An aspartate sits on a strand of our target, offering a negative charge right beside a patch of hydrophobic side chains. The target is a HicB-like antitoxin of toxin-antitoxin system domain-containing protein, and our binder is a nanobody. Every structure and binding effect here is computed, not measured.

Here is the target: MLSIYPAIFYKEDDGRYSVLFPDFDVATCGNDLNDAMNMAVECLALQLVGLKRDGDPFPVSSPVDTVDPVAYAEELGAGKPSDYFVNLISVDADEYAKLHFNKSVRKNLTIPVWLNEKALAQGINFSQVLQEALLERLGG

And the starting nanobody: QLQLVESGGGLVQAGGSMRLSCAASRNVLNFAVGWHRQAPGKQRELVAKIFVFFTYYADSVKGRFTISRDNTKNTVYLQMNSLKVEDTAVYYCAASRFRSSSDYWGQGTQVTVSS

Structure prediction before any mutation:
């Protein structure tokens, strides 16, 4: 089932875009418009997958005509933006996760012996902990 | 919980340059990260801020200071050029999420500009 949320795209002087979702208070970015659109879809999918995993409700989607990019940027202390637009971003988060998040790669890593021994004694799943830590660091 | 650690401060002669670093304990792309400074006897003031690619500069530093970020290191930088004695202050890194009432602050780093 598609989820639809407004995103504010702010174009930077160098052609990059900042993309903000007011209903989630999250941001992503892109090197050009196509990249920014891809990152917006991924960002929305990540937010929704995270909420679903945590058992949290999805926020109510703001009507696009209630989103004010100038006021939003000024609240952030970013000054008055000169080049922006609002676009609706849609994603089926379950289908997106199926296609993009379920592939796995192998990584060879080295950690201190003492840390390895403590983790094994506690039955820690190294892959799961690594994935959770990476998601947190990436803003997910 | 977000922790911020500033580094790079010290003594520099007027006209010189210095780069401050603010290392975050996690990704701060969804935060507005700024540098504030407080000179002796003055109130703390915002110097520069970055949110995603948006940047803001106080008029007193515009054209001389540049804020930037390296998301692979979770670090925000303040490049300070053409330094003046009046730039002498303790510089603080601060981060806030949009619409959050909570701010996160580092402990500060001293910048001293000698004539």
């Amino acid at each position: 089932m598609l989820s639809i949320y407004p995103a504010i795209f702010y174009k930077e002087d160098d052609g990059r875009y900042s993309v903000l979702f007011p209903d989630f208070d999250v941001a992503t970015c892109g090197n050009d418009l196509n990249d920014a659109m891809n990152m917006a879809v991924e960002c929305l999918a990540l937010q929704l997958v995270g909420l679903k995993r945590d058992g949290d409700p999805f926020p109510v989607s703001s009507p696009v005509d209630t989103v004010d990019p100038v006021a939003y940027a000024e609240e952030l202390g970013a000054g008055k933006p000169s080049d922006y637009f609002v676009n609706l971003i849609s994603v089926d988060a379950d289908e997106y996760a199926k296609l993009h998040f379920n592939k796995s790669v192998r990584k060879n890593l080295t950690i201190p012996v003492w840390l390895n021994e403590k983790a094994l004694a506690q039955g820690i799943n190294f892959s799961q902990v690594l994935q959770e830590a990476l998601l947190e660091r990436l803003g997910g | 919980q977000l922790q911020l650690v500033e580094s790079g401060g010290g003594l520099v002669q007027a006209g010189g340059s210095m780069r401050l670093s603010c290392a975050a304990s996690r990704n701060v792309l969804n935060f507005a990260v700024g540098w504030h400074r407080q000179a002796p006897g003055k109130q703390r003031e915002l110097v520069a801020k970055i949110f995603v690619f948006f940047t803001y500069y106080a008029d007193s530093v515009k054209g001389r200071f540049t804020i930037s970020r390296d998301n692979t290191k979770n670090t925000v930088y303040l490049q300070m050029n053409s330094l003046k004695v009046e730039d002498t202050a303790v510089y603080y890194c601060a981060a806030s999420r949009f619409r959050s009432s909570s701010d996160y602050w580092g402990q500060g780093t001293q910048v001293t500009v000698s004539s």

Numbering runs sequentially along each chain, with no antibody scheme. The binder's CDR1 spans the target's Val26 to Thr28 and its C-terminal end. CDR2 presents three phenylalanines, and CDR3 gathers around that aspartate, Asp25.

We begin with Asn30→Leu and Arg99→Gln, and the predicted verdict is a loss. In the starting binder, Asn30 hydrogen-bonds to the target backbone at Ala27 and Gly139, while Arg99 forms a salt bridge with Asp25. Leucine lacks the polar group and glutamine the charge. Either could matter, but the variant cannot be placed reliably on the target.

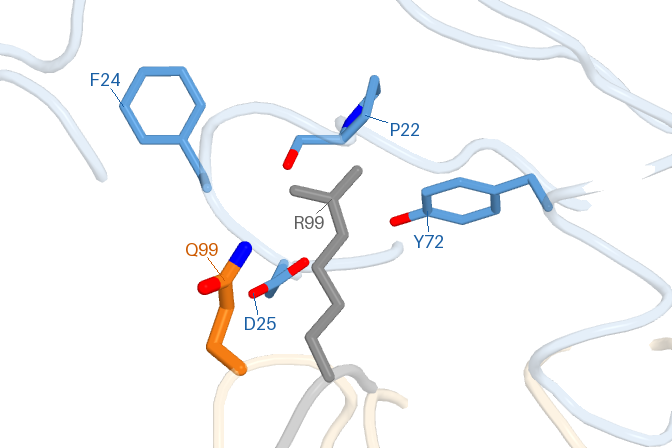
Arg99→Gln, overlaid on the earlier pose near target Asp25 and Tyr72, with the old side chain gray, the new one orange and target residues blue. The close-ups each come from a single predicted structure, whose polar contacts are dashed; the text follows the consensus of the predictions, so the two can differ.

When introduced into this binder, Phe51→His is predicted to impair binding. The phenylalanine rests against the target's Leu20 and Leu76. We have no trustworthy pose for histidine, but a polar ring plausibly suits those leucines less well.

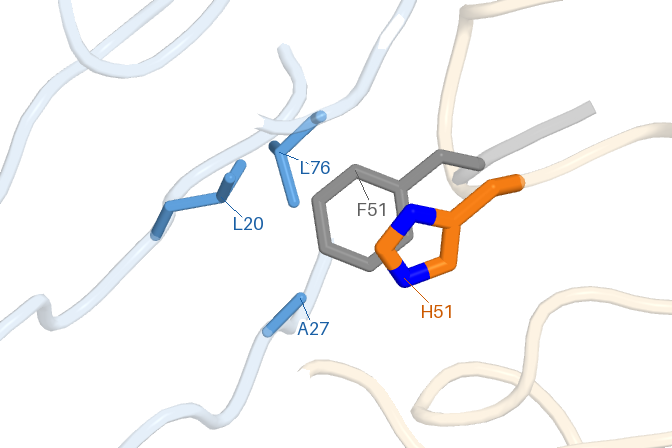
Phe51→His beside target Leu20, Ala27 and Leu76.

Against the running best, Lys49→Ser with Phe51→Asn likely loses on predicted binding. Lys49 only grazes the target's Leu76 and Gly77, so suspicion falls on another polar residue at 51. The new pose is uncertain, though, and we cannot separate the two substitutions.

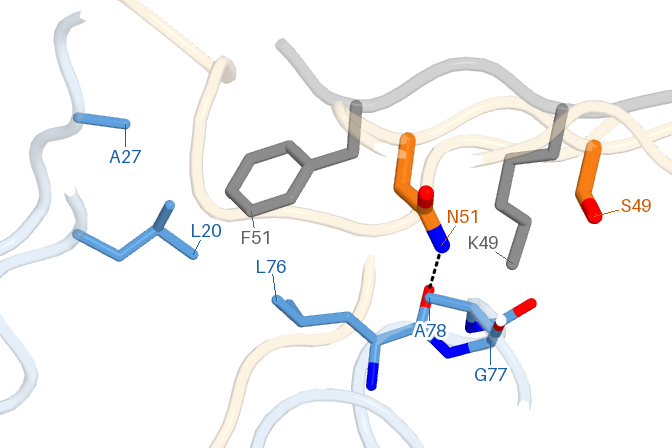
Phe51→Asn and Lys49→Ser near target Leu20, Leu76 and Gly77.

For Asn30→Val alone, the computed verdict is a loss. Valine's side chain cannot reproduce asparagine's hydrogen bonds to the target backbone. That is a reasonable explanation, although no dependable structure confirms it.

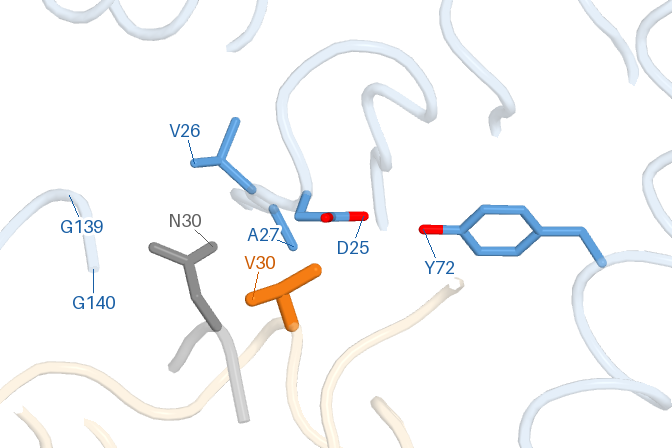
Asn30→Val near target Val26, Ala27 and Gly139.

Introduced together, Leu29→Phe, Val52→Asn and Phe98→Ile are expected to weaken binding. Originally, Leu29 meets the target's Thr28, Val52 meets Ser18, and Phe98 lies against Asp25 and Leu76. With all three loops altered and no clear pose, the cause stays open.

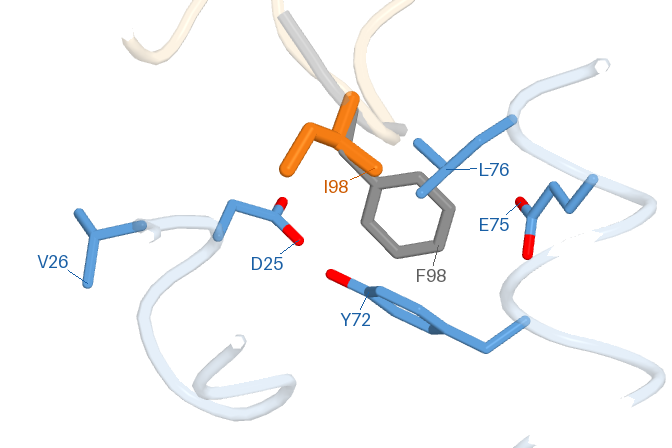
Phe98→Ile near target Asp25, Val26 and Leu76.

Against the running best, still our starting sequence, Phe51→Val likely wins on predicted binding by a wide margin. Valine keeps the contact with target Leu76 and trades Leu20 for Ala78. Meanwhile the binder's Phe98 picks up Leu20, and its Phe54 reaches target Pro81. Perhaps a smaller side chain that stays hydrophobic lets its neighbours settle in. We carry this substitution forward.

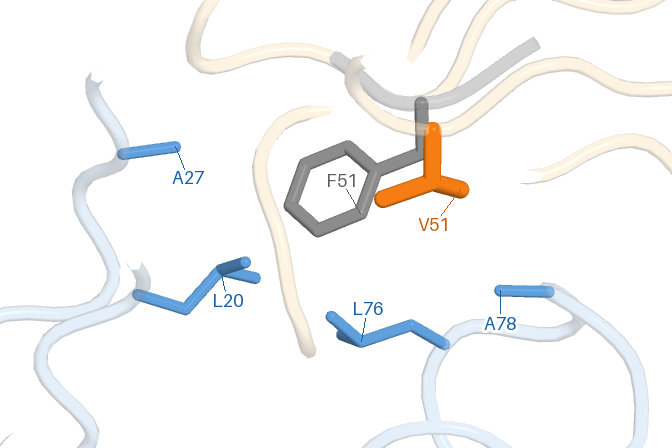
Phe51→Val among target Leu20, Leu76 and Ala78.

Now take Val52→Ala with Ser100→Gln. The predicted verdict is a large loss. Val52 sits against the target's Ser18 and Leu20, which alanine hardly reaches, and binder Val51 loses target Ala78. Neither residue at 100 makes a lasting contact. Thinner packing may be responsible, but neither substitution is tested alone.

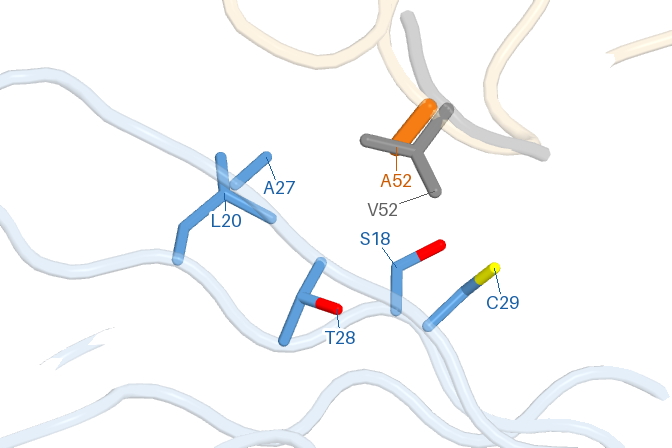
Val52→Ala beside target Ser18 and Leu20.

When we introduce Phe54→Tyr and Tyr56→Asn, modelled binding suffers. Position 54 keeps target Ala78 and adds Gly79, but gives up Tyr10 and Pro81. Position 56 loses its faint touch on Gly77. Elsewhere, binder Phe53 leaves target Tyr17, and Arg99 loses a hydrogen bond to the backbone of target Pro22, so the cost may be spread around.

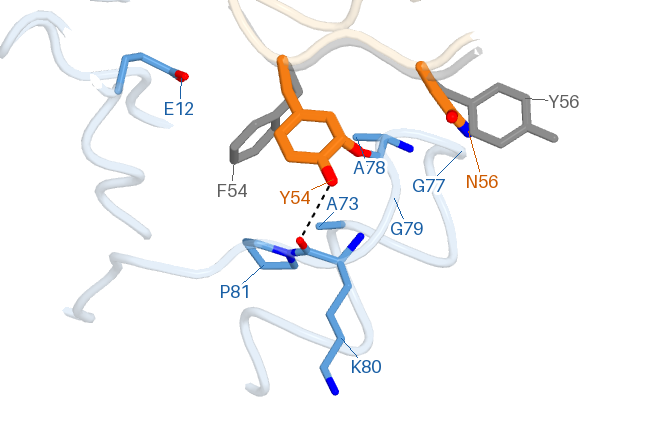
Phe54→Tyr and Tyr56→Asn along target Gly77, Ala78, Gly79 and Pro81.

Compared with the running best, Phe54→Arg likely loses on computed binding. Arginine hydrogen-bonds to the target backbone at Ala78 and Lys80, but abandons Tyr10 and Pro81. The pose shifts, and among several exchanged contacts, binder Asn30 moves its hydrogen bond from target Ala27 to Asp25. The new bonds apparently do not repay the lost packing.

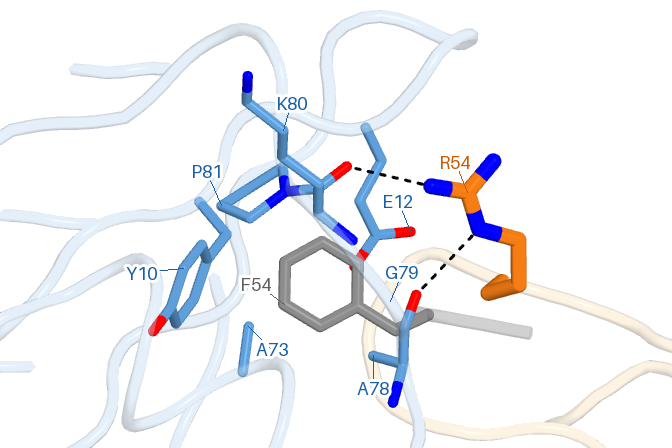
Phe54→Arg near target Tyr10, Ala78, Lys80 and Pro81.

For Leu29→Gln with Thr55→Met, the computed verdict is a heavy loss. Leu29 covers the target's Ala27 and Thr28, while Thr55 merely brushes Ala78. Neither replacement holds a contact, and the binder's Val51, Phe53 and Leu29's more distant neighbour Phe54 all shed some packing. Losing the hydrophobic leucine is a plausible cause, though methionine may contribute.

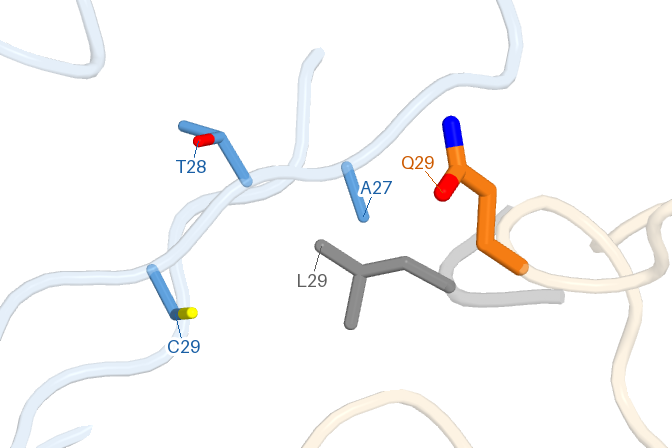
Leu29→Gln beside target Ala27, Thr28 and Cys29.

Put into this binder together, Asn30→His, Val52→Ala and Phe54→Leu are predicted to improve binding. Histidine keeps the hydrogen bond to target Ala27 and adds one to the Gly139 backbone. Alanine still meets Ser18, and leucine preserves hydrophobic contact with Tyr10 and Ala78. The binder's Asn27 also gains a hydrogen bond to target Leu138, and its Tyr56 settles against Ala78. Notice that Ala52 also appeared in a variant that fared badly, so we can credit only the combination. It becomes the running best.

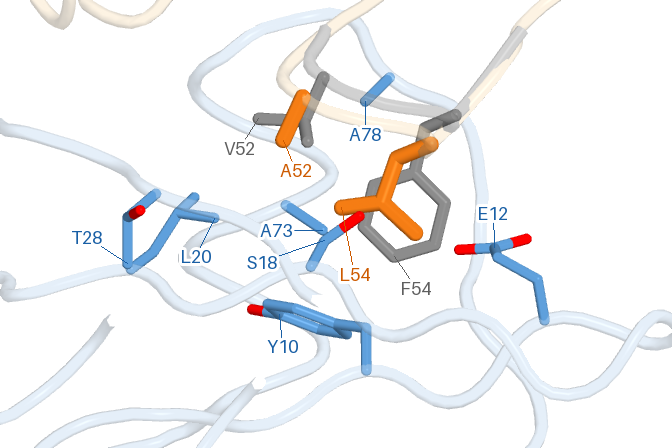
Phe54→Leu and Val52→Ala near target Tyr10, Ser18, Leu20 and Ala78.

Against that running best, Tyr56→Ala likely loses on predicted binding. Alanine touches target Gly77 in place of Ala78. Some contacts appear, including a hydrogen bond from binder Lys49 to the backbone of target Leu76, but Val51 loses Leu76 and Arg26 loses target Glu136. This mixed exchange does not clearly explain the result.

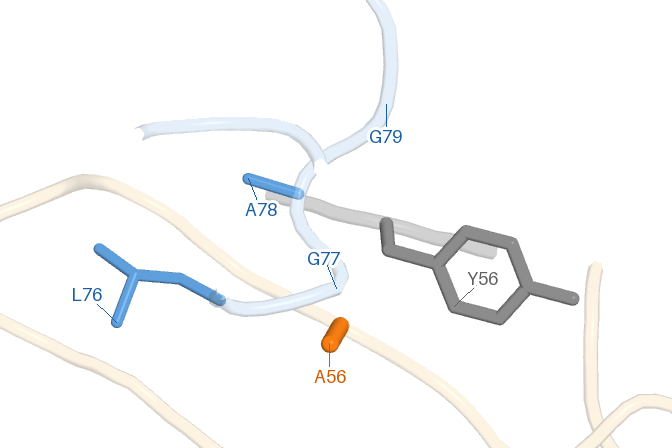
Tyr56→Ala beside target Leu76, Gly77 and Ala78.

Consider Thr55→Phe with Phe98→Tyr. The predicted verdict is a large loss. Phe98 nestles among the target's Leu20, Asp25, Val26, Ala27 and Leu76, where an added hydroxyl may be hard to accommodate. Thr55 only skims Ala78 and Gly79, and a bulky ring might crowd them. Without a reliable pose, both ideas remain guesses.

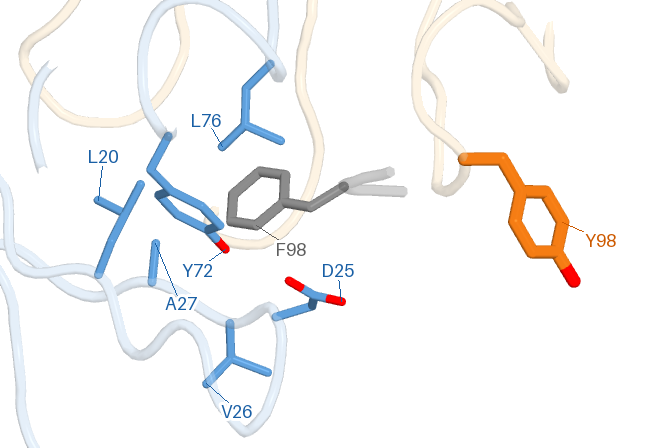
Phe98→Tyr, overlaid on the earlier pose among target Leu20, Asp25, Val26 and Leu76.

When introduced into this binder, Asn27→Lys and Arg99→Val leave expected binding about the same. Lysine drops the hydrogen bonds to target Arg137 and Leu138. Valine gives up the salt bridge but pairs backbone to backbone with Asp25 and leans on Val26 and Leu76. The pose shifts, and fresh packing may offset the losses. We keep neither substitution.

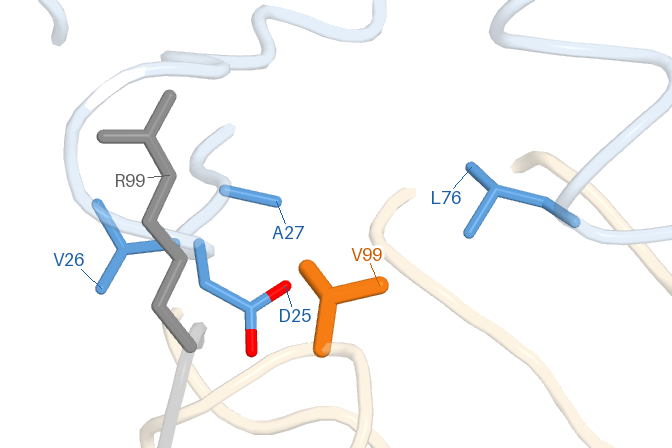
Arg99→Val near target Asp25, Val26 and Leu76, with the old binder overlaid on the new pose.

Against the running best, Tyr56→Ala with Phe98→Pro likely wins on predicted binding. Ala56 again meets target Gly77, and Lys49 again bonds to the backbone of target Leu76. Proline retains only Asp25 and Val26, and binder Val51 loses its packing. However, binder His30 gains a backbone-to-backbone hydrogen bond with target Ala27 and a contact with Cys43. Since Tyr56→Ala alone was a loss, proline makes the difference in this background, perhaps by reshaping CDR3 so that CDR1 sits closer. We keep both.

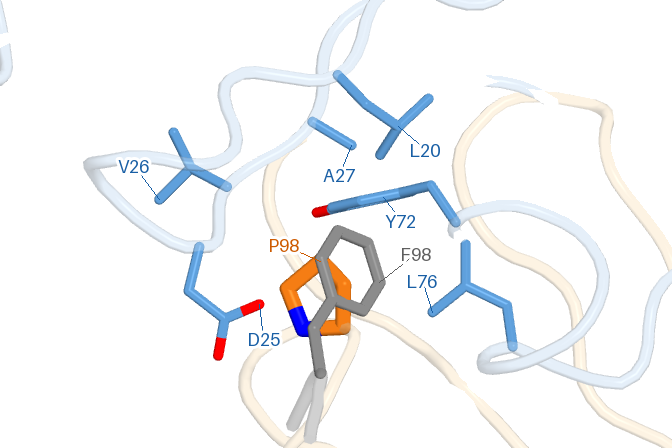
Phe98→Pro near target Leu20, Asp25, Val26 and Leu76.

That variant is our overall best, predicted to bind far better than the start, with a confidently modelled interface. It carries Asn30→His, Phe51→Val, Val52→Ala, Phe54→Leu, Tyr56→Ala and Phe98→Pro.

Here is its sequence: QLQLVESGGGLVQAGGSMRLSCAASRNVLHFAVGWHRQAPGKQRELVAKIVAFLTAYADSVKGRFTISRDNTKNTVYLQMNSLKVEDTAVYYCAASRPRSSSDYWGQGTQVTVSS

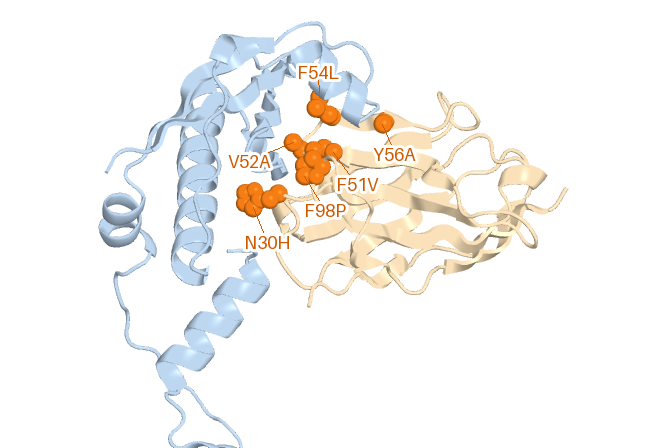
The whole final complex, with the target pale blue, the binder pale orange and side chains that differ from the start as orange spheres.

So what does this target want? In CDR1, the predictions favor a hydrogen-bonding side chain at 30, facing the target backbone at Ala27. They also favor keeping Leu29 over target Thr28, although it is never changed alone. Binder Asn27 holds the backbone of target Arg137 and Leu138.

In CDR2, they favor a small hydrophobic residue at 51, even though it ends up without steady contact, and a nonpolar one at 54 against target Tyr10. Binder Phe53, never varied, spans the target's Glu12, Arg16, Tyr17 and Cys29.

In CDR3, Arg97, Pro98, Arg99 and Ser100 surround the target's Asp25, with proline favored alongside Ala56. The salt bridge from Arg99 looks replaceable when other contacts compensate.

The predictions argue against aliphatic residues at 30, polar ones at 51 and arginine at 54. More tentatively, they discourage tyrosine at 54 or 98. And the alanines at 52 and 56 are favored only in the combinations that brought them in.